Scientist: Which surface of the target does this nanobody cover? The target is an ASCH domain-containing protein from leotiomyceta.

The target sequence: MSFIDSYFQPLKEDSGRQRLSRSRSPSRREGERTRDRAASRNTMRSARTLTKSDAILPMREPYMQQIVTGEKTYEFRKYCLKQSVKRIWFYSTAPQSSIEYICEILPARTRNPGDLALEEDGLGNKEFNTRHKDWEGYDFAYKILAVYRIEKPIALNDLRDDHGMRSAPRGLVYAPQSLLEFVEWQKQSKLR

The starting nanobody: DVQLVESGGGLVQAGGSLRLSCAASGFDSSDYSMYWGRQAPGKGREWVSGINKNGRFIYYADSVKGRFTISRDNAKNTLYLQMNNLKPEDTALYYCARTGFPPVSYIYWGQGTQVTVSS

Modelled complex:
Amino acid sequence: MSFIDSYFQPLKEDSGRQRLSRSRSPSRREGERTRDRAASRNTMRSARTLTKSDAILPMREPYMQQIVTGEKTYEFRKYCLKQSVKRIWFYSTAPQSSIEYICEILPARTRNPGDLALEEDGLGNKEFNTRHKDWEGYDFAYKILAVYRIEKPIALNDLRDDHGMRSAPRGLVYAPQSLLEFVEWQKQSKLR
Amino acid sequence: DVQLVESGGGLVQAGGSLRLSCAASGFDSSDYSMYWGRQAPGKGREWVSGINKNGRFIYYADSVKGRFTISRDNAKNTLYLQMNNLKPEDTALYYCARTGFPPVSYIYWGQGTQVTVSS
Repeated sequence: MSFIDSYFQPLKEDSGRQRLSRSRSPSRREGERTRDRAASRNTMRSARTLTKSDAILPMREPYMQQIVTGEKTYEFRKYCLKQSVKRIWFYSTAPQSSIEYICEILPARTRNPGDLALEEDGLGNKEFNTRHKDWEGYDFAYKILAVYRIEKPIALNDLRDDHGMRSAPRGLVYAPQSLLEFVEWQKQSKLR
Repeated sequence: DVQLVESGGGLVQAGGSLRLSCAASGFDSSDYSMYWGRQAPGKGREWVSGINKNGRFIYYADSVKGRFTISRDNAKNTLYLQMNNLKPEDTALYYCARTGFPPVSYIYWGQGTQVTVSS
């Protein structure tokens, strides 16, 4: 069991985006002052909103493919995303170390008295509804409405170098504005 | 205890075929998605194929699409991988795997069966 996950390799070699940008040491500045990035962009924008519409969450294979194929219809997390969040950008953890998929979601469903049960047509939905022991603490279920594959996956190095992310996401990170501006939605493939 | 025991590997010439089996015990495989992974010498492990509990959702890595077919026989608690038109780059230790239910991301692996494709 020991070191198995550390030896997995991405399966993306055949799709052929091997163009490697330069590696740069990133700065982590998210969540603090956002000094350099925010200052530069603010001089160009007359009105800036701080609405968090997009979150970045870690995901590992093969669990990402369960979402892509439609086997999994809800994403389950221990934390509540801000109500304004409409999309999750899934960061595939090592060895893929990139963002390749973005999903549109609904706000969290919960299991408070009076809440409707999830549709039991997806992986894990019944167990969420019945409070299976492995779901302890996973109180937030986000319905997946759509799955998009990004034309050019965004590697961790690019996230650091071009979008100011201090390190690989280990939990919830709200997407920086530069990342939102980088993705041209009309060019991305909607898979379902 | 959950156990996954792979068999059916061996030495085969390029263009040949093999059928791998994975005998599951300690759980009812009909309740779980099952997967094949492989690890070539000097490389990390990669996912090859997956199939959900009722067979309605099937995944193949691009490198094996059209050549490999995953299937399951829930009555025998067994997962299969039919490998056709084998290539030298298919040489690897092939592992059967069972995932946990989301959100738990634990993976149970077998010990693997060696497939060697000679040119």

Colleague: It covers a patch of helices and loops, mainly from target Arg60 to Glu71 and from Leu123 to Tyr138. Numbering is sequential along each chain and follows no antibody scheme. Structures and outcomes alike are computed, so each verdict rests on a predicted interface with no assay behind it.

Scientist: The first mutant pairs Y35L with Y59F. What do those tyrosines do?

Colleague: Binder Tyr35, in CDR1, rests on target Pro62 and hydrogen-bonds to Gln66, while Tyr59, in CDR2, lies against target Gln65. The mutant ranks worse than the start, which remains the running best. It has no reliable pose, and the two replacements cannot be judged separately.

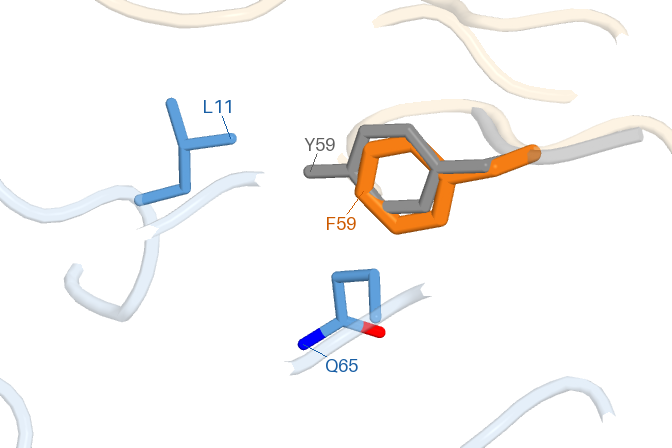
Y59F overlaid on the earlier pose near target Leu11 and Gln65, with the old side chain gray, the new one orange and target residues blue. Dashes in these pictures mark polar contacts in a single prediction; the text follows the consensus of the predictions, so the two can differ.

Scientist: What about T99Y?

Colleague: Thr99, in CDR3, touches target Pro62 and Tyr63. Tyrosine makes a poorer predicted binder, so threonine stays. The complex cannot be placed with confidence, but a large, rigid ring may be too much for this space.

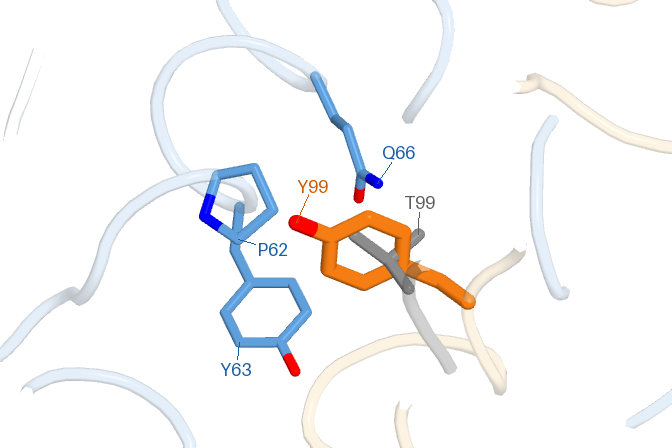
T99Y beside target Pro62, Tyr63 and Gln66.

Scientist: And P102T, further along that loop?

Colleague: Binder Pro102 sits against target Leu123. This mutant ranks far better and becomes the running best. The pose shifts, and Thr102 lies on target Asp134 and Trp135. Binder Pro103 gains contact with target Tyr63, and binder Ser105 a hydrogen bond to Asp134. In exchange, binder Thr99 loses its packing and Gly100 its backbone hydrogen bond to Tyr63. Removing proline's constraint probably lets CDR3 settle into a better overall fit.

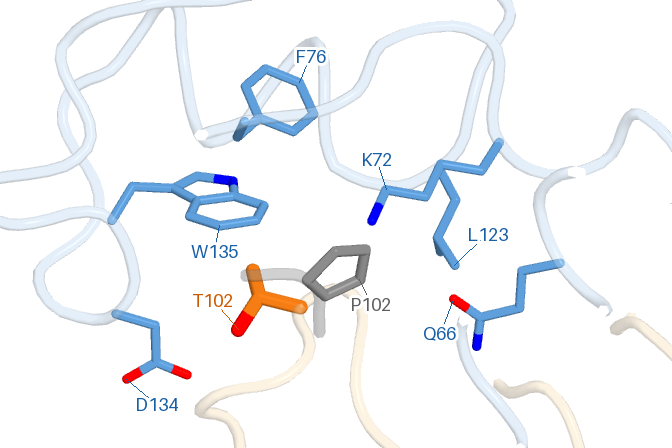
P102T among target residues including Leu123, Asp134 and Trp135.

Scientist: How does S33D fare on that background?

Colleague: Ser33, in CDR1, hydrogen-bonds to target Glu71. The mutant is predicted to bind far more weakly and is dropped. No dependable pose emerges. Aspartate is larger than serine and puts a negative charge beside another, so both crowding and repulsion are plausible.

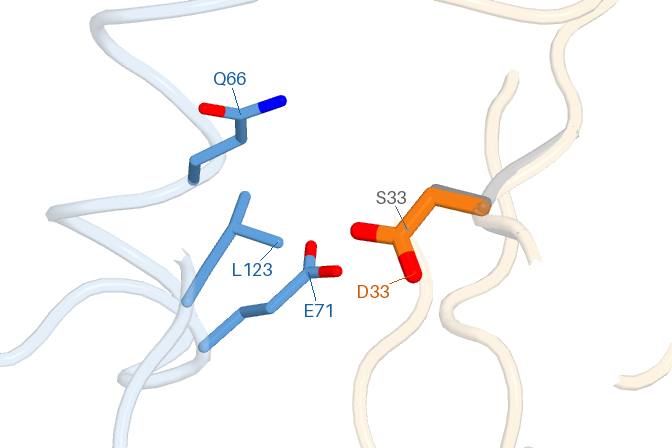
S33D overlaid on the earlier pose, with target Gln66, Glu71 and Leu123.

Scientist: What happens with S105P?

Colleague: Ser105, in CDR3, hydrogen-bonds to target Asp134. Proline is predicted to be strongly deleterious, so serine is kept. The new geometry is uncertain, but proline cannot donate a hydrogen bond and may also distort the loop.

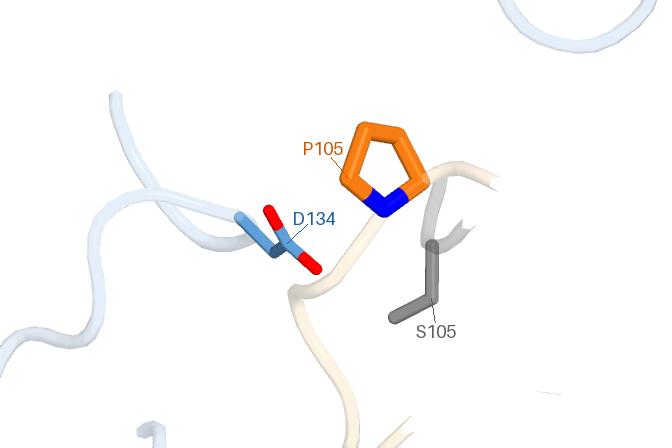
S105P overlaid on the earlier pose, with target Asp134.

Scientist: And N52R?

Colleague: Asn52, in CDR2, lies against target Glu71. The mutant ranks far worse and is set aside, with no trustworthy pose to inspect. Arginine could in principle pair with glutamate, but it may be too long for a position already so close to the target.

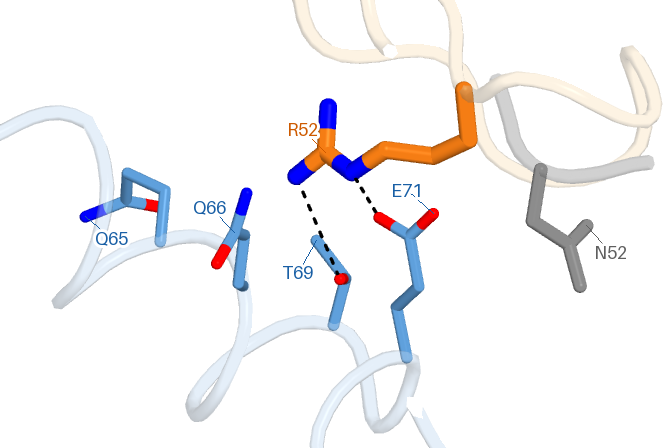
N52R near target Gln65, Gln66, Thr69 and Glu71.

Scientist: What does Y35D do?

Colleague: It removes the binder tyrosine that meets target Pro62 and Gln66. The replacement is predicted to be about neutral, and the running best keeps Tyr35. Asp35 only grazes Pro62. In a shifted pose, binder Tyr59 gains contact with target Gln66 and Thr69, hydrogen-bonding to the latter. Hydrogen bonds from binder Ser33 and Trp47 disappear, as does a salt bridge from binder Asp62 to target Arg149. The gains may offset the losses.

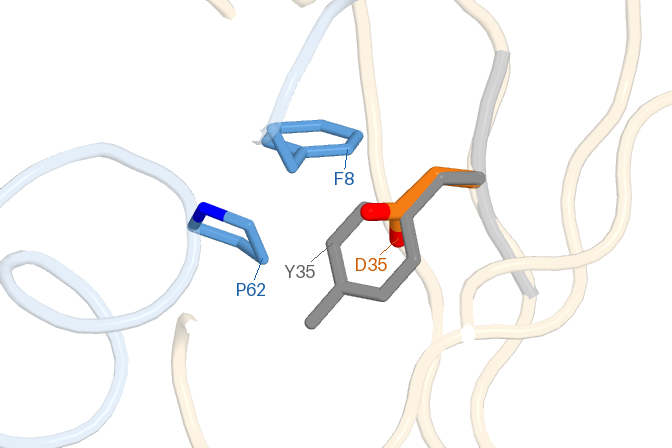
Y35D near target Phe8 and Pro62, with the old binder overlaid on the new pose.

Scientist: Back at position 99, what about T99L?

Colleague: In the running best, Thr99 just brushes target Gln66. Leucine gives a better predicted binder and is carried forward. Leu99 rests on target Pro62, although binder Tyr35 loses its hydrogen bond to Gln66. A flexible, nonpolar side chain probably reaches the proline ring better than threonine, without tyrosine's bulk.

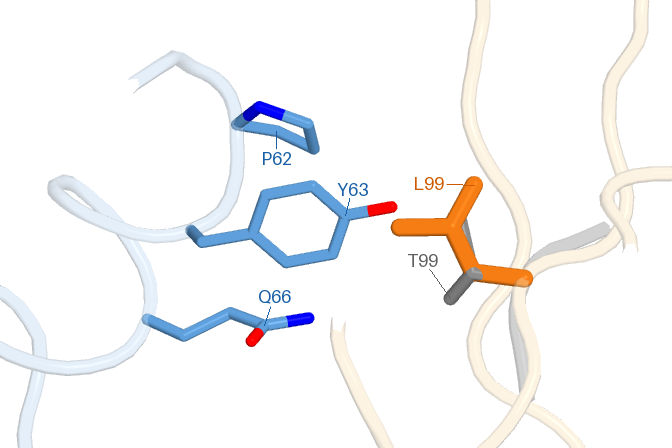
T99L beside target Pro62, Tyr63 and Gln66.

Scientist: Suppose F57R and F101Q come together.

Colleague: Phe57, in CDR2, covers target Thr69, Gly70 and Glu71. Phe101, in CDR3, contacts target Leu123, Glu127, His132 and Asp134. The pair is predicted to destabilize the complex greatly, and neither is kept. Arg57 holds the same neighbors and adds a hydrogen bond to the Thr69 backbone, but Gln101 only skims target Leu123 and Trp135. The pose shifts, and binder Ser105 loses its bond to Asp134. Lost packing at 101 is a likely cause, though this mutant does not isolate it.

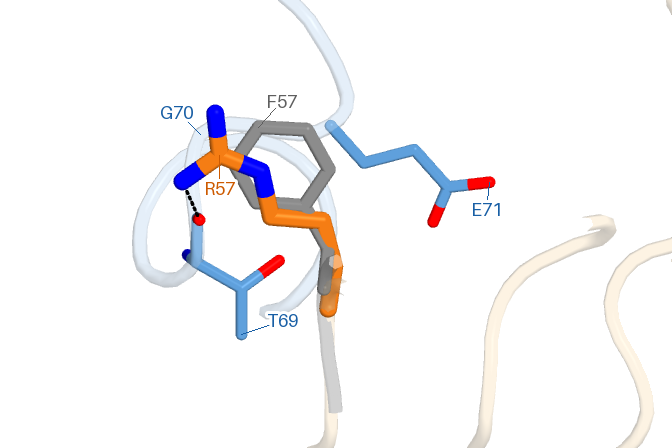
F57R beside target Thr69, Gly70 and Glu71.

Scientist: With Leu99 in place, what does T102P do?

Colleague: Binder Thr102 lies on target Asp134 and Trp135. Restoring proline ranks far worse, so threonine stays. Pro102 returns to target Leu123, and binder Gly100 regains its bond to target Tyr63. However, binder Pro103 loses Tyr63 and a backbone hydrogen bond to target Arg60, while binder Ser105 loses its bond to Asp134. This suggests that position 102 governs how the whole loop sits.

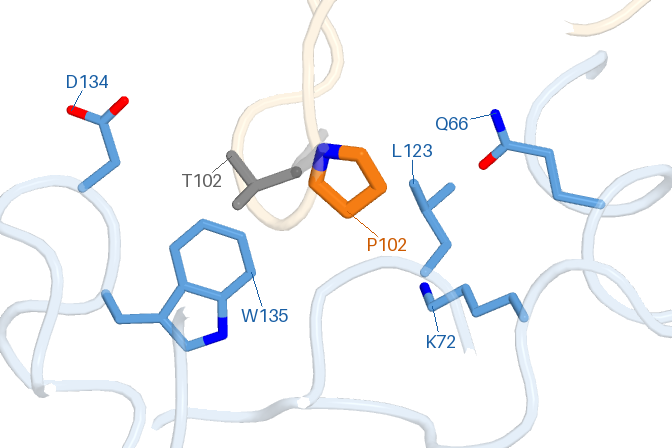
T102P among target residues including Leu123, Asp134 and Trp135.

Scientist: And V104P?

Colleague: Val104, in CDR3, touches target Asp134 and Tyr138. This is a much poorer predicted binder, and valine is retained. In the shifted pose, Pro104 makes no consistent contact, and its neighbor Pro103 loses the backbone bond to target Arg60. Consecutive prolines may hold the loop in an unsuitable shape.

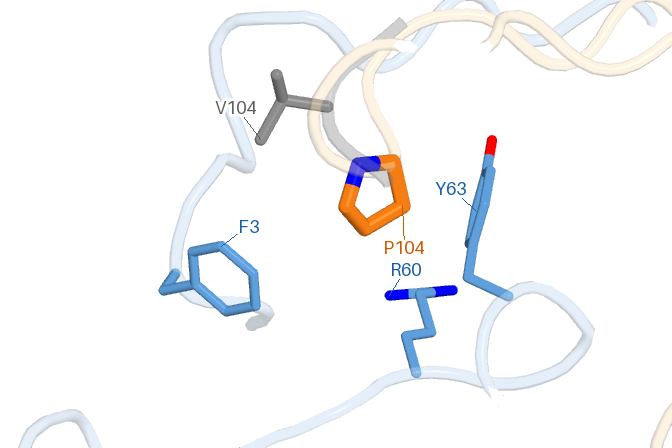
V104P near target Phe3, Arg60 and Tyr63, with the old binder overlaid on the new pose.

Scientist: How about S33T with F101G?

Colleague: Binder Ser33 bonds to target Glu71, and binder Phe101 spans target Leu123, Glu127, His132 and Asp134. Predicted binding is far weaker, leaving the running best unchanged. There is no reliable pose. Glycine removes the entire ring and threonine adds a methyl group near the target, so either could contribute.

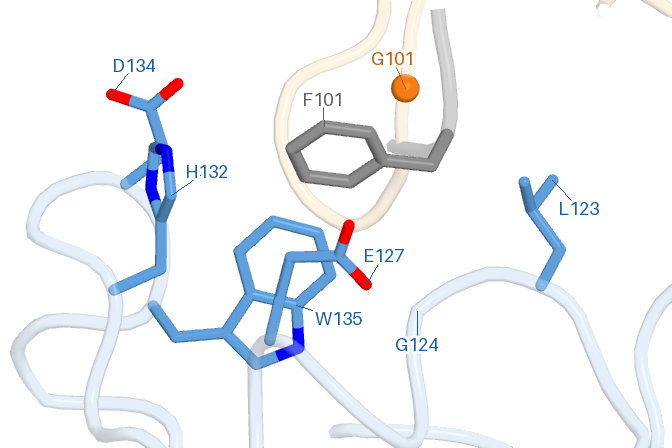
F101G near target residues including Leu123, Glu127, His132 and Asp134.

Scientist: What about N52S with F57Y, both in CDR2?

Colleague: Asn52 touches target Glu71, and Phe57 lies across target Thr69 to Glu71. Together the replacements are predicted to be beneficial, giving a new running best. Ser52 and Tyr57 keep those same partners, but the pose shifts: binder Tyr35 regains its hydrogen bond to target Gln66, and binder Leu99 reaches target Tyr63. A smaller residue beside a preserved ring may let the binder seat better, though neither replacement can take the credit alone.

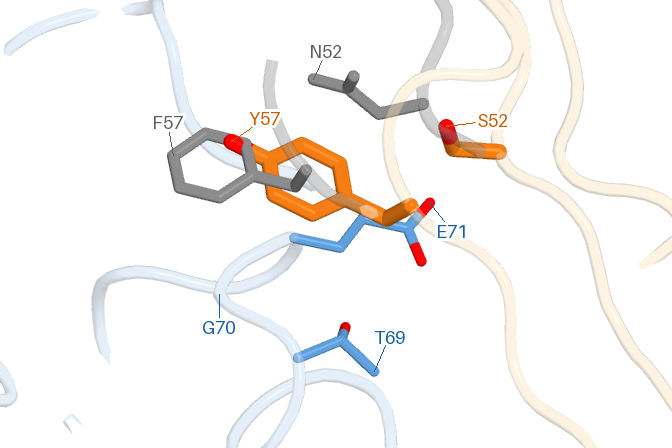
F57Y and N52S beside target Thr69, Gly70 and Glu71.

Scientist: And S33K combined with Y59R?

Colleague: Binder Ser33 still bonds to target Glu71, and binder Tyr59 rests on target Gln65. The mutant ranks far worse and is discarded. With no convincing pose, contacts cannot explain why, but two long, charged side chains may be hard to accommodate.

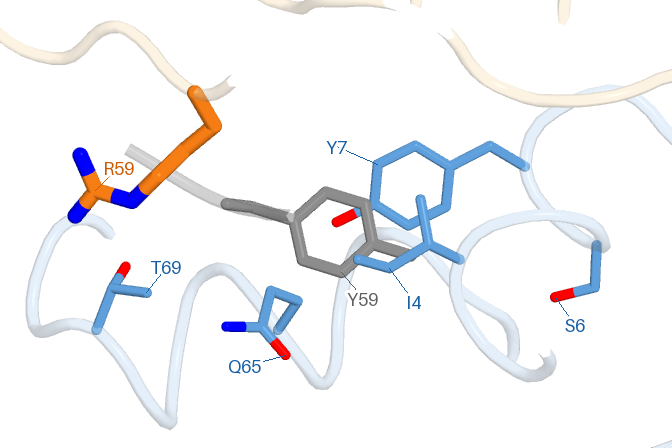
Y59R near target residues including Tyr7, Gln65 and Thr69.

Scientist: What does S33K do alone?

Colleague: Here only the serine bonded to target Glu71 changes. This too is predicted to be strongly deleterious, so Ser33 stays, and again the pose is uncertain. Since both aspartate and lysine fare badly, the position probably needs a small, uncharged side chain.

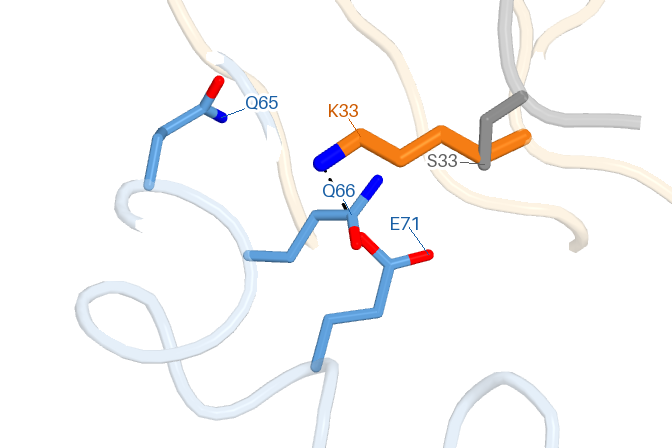
S33K near target Gln65, Gln66 and Glu71.

Scientist: How does F101I compare?

Colleague: In the running best, binder Phe101 lies against target Glu127. The mutant is predicted to bind more weakly and is not kept. Ile101 still contacts Glu127, but the pose shifts and binder Tyr35 loses its bond to target Gln66. A branched side chain may seat the loop less well than a flat ring.

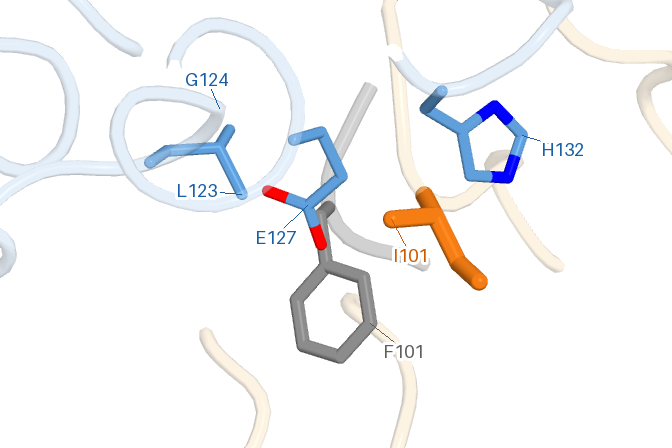
F101I beside target Leu123, Gly124, Glu127 and His132.

Scientist: What about T102P now that CDR2 has changed?

Colleague: Binder Thr102 still contacts target Asp134 and Trp135. Proline is predicted to destabilize the complex severely, so threonine remains. The binder takes a different pose, with Pro102 against target Lys72, Leu123 and Trp135. Proline finds partners of its own, so the likelier problem is the shape it imposes on the loop.

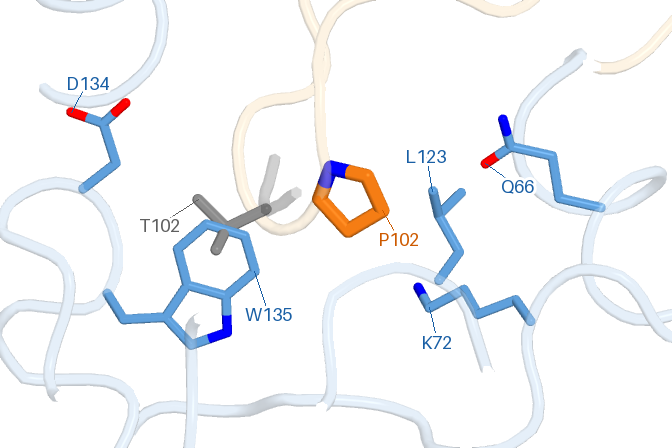
T102P among target residues including Lys72, Leu123, Asp134 and Trp135.

Scientist: And F101V?

Colleague: Valine replaces the binder ring that lies on target Glu127. It ranks worse, and Phe101 stays. Val101 makes only glancing contact with target Asp134 and Trp135. As the pose shifts, binder Thr102 and Ile107 gain contacts with target Tyr63, but binder Pro103 loses Trp135, Val104 loses Asp134, and Tyr35 loses its bond to target Gln66. As with isoleucine, being hydrophobic seems insufficient without the ring's shape and reach.

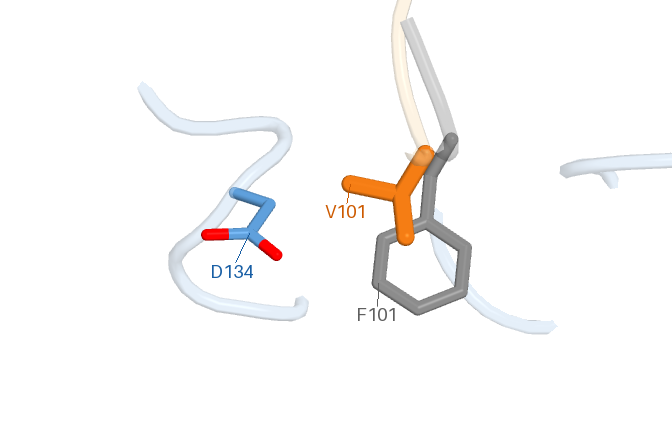
F101V near target Asp134, with the old binder overlaid on the new pose.

Scientist: Which design is best overall?

Colleague: The one carrying N52S, F57Y, T99L and P102T. It ranks far better than the start, and its interface is predicted with confidence.

Its sequence: DVQLVESGGGLVQAGGSLRLSCAASGFDSSDYSMYWGRQAPGKGREWVSGISKNGRYIYYADSVKGRFTISRDNAKNTLYLQMNNLKPEDTALYYCARLGFTPVSYIYWGQGTQVTVSS

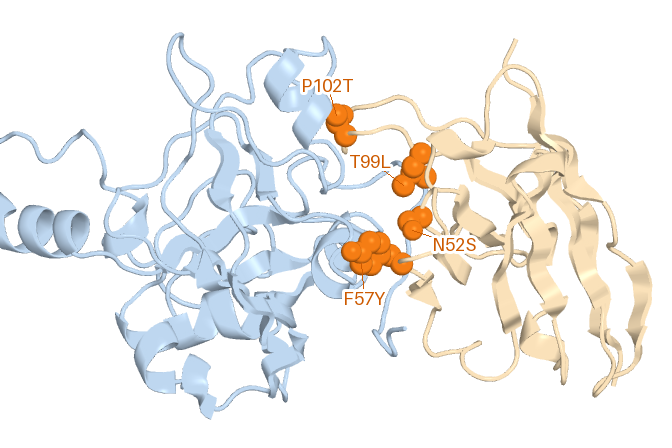
The whole final complex, with the target pale blue, the binder pale orange and side chains that differ from the start as orange spheres.

Scientist: So what does this target want from a binder?

Colleague: The predictions favor a CDR3 that spans both parts of the patch. Leu99 offers a medium-sized nonpolar side chain to target Pro62 and Tyr63, and Phe101 a ring to target Glu127. Thr102 lies on target Asp134 and Trp135, Pro103 meets target Arg60, Tyr63 and Trp135, Val104 covers target Asp134 and Tyr138, and Ser105 hydrogen-bonds to Asp134.

Around target Glu71, they favor small polar residues at binder positions 33 and 52 with an aromatic at 57, although Ser52 and Tyr57 are supported only as a pair. Binder Tyr35, framework Trp47 and Tyr59 line the stretch from target Glu61 to Gln66, with position 35 tolerating aspartate in one background.

They disfavor proline at binder positions 102, 104 and 105, tyrosine at 99, and smaller substitutes for the ring at 101. They also disfavor either charge at 33 and arginine at 52, however inviting the nearby target glutamate looks.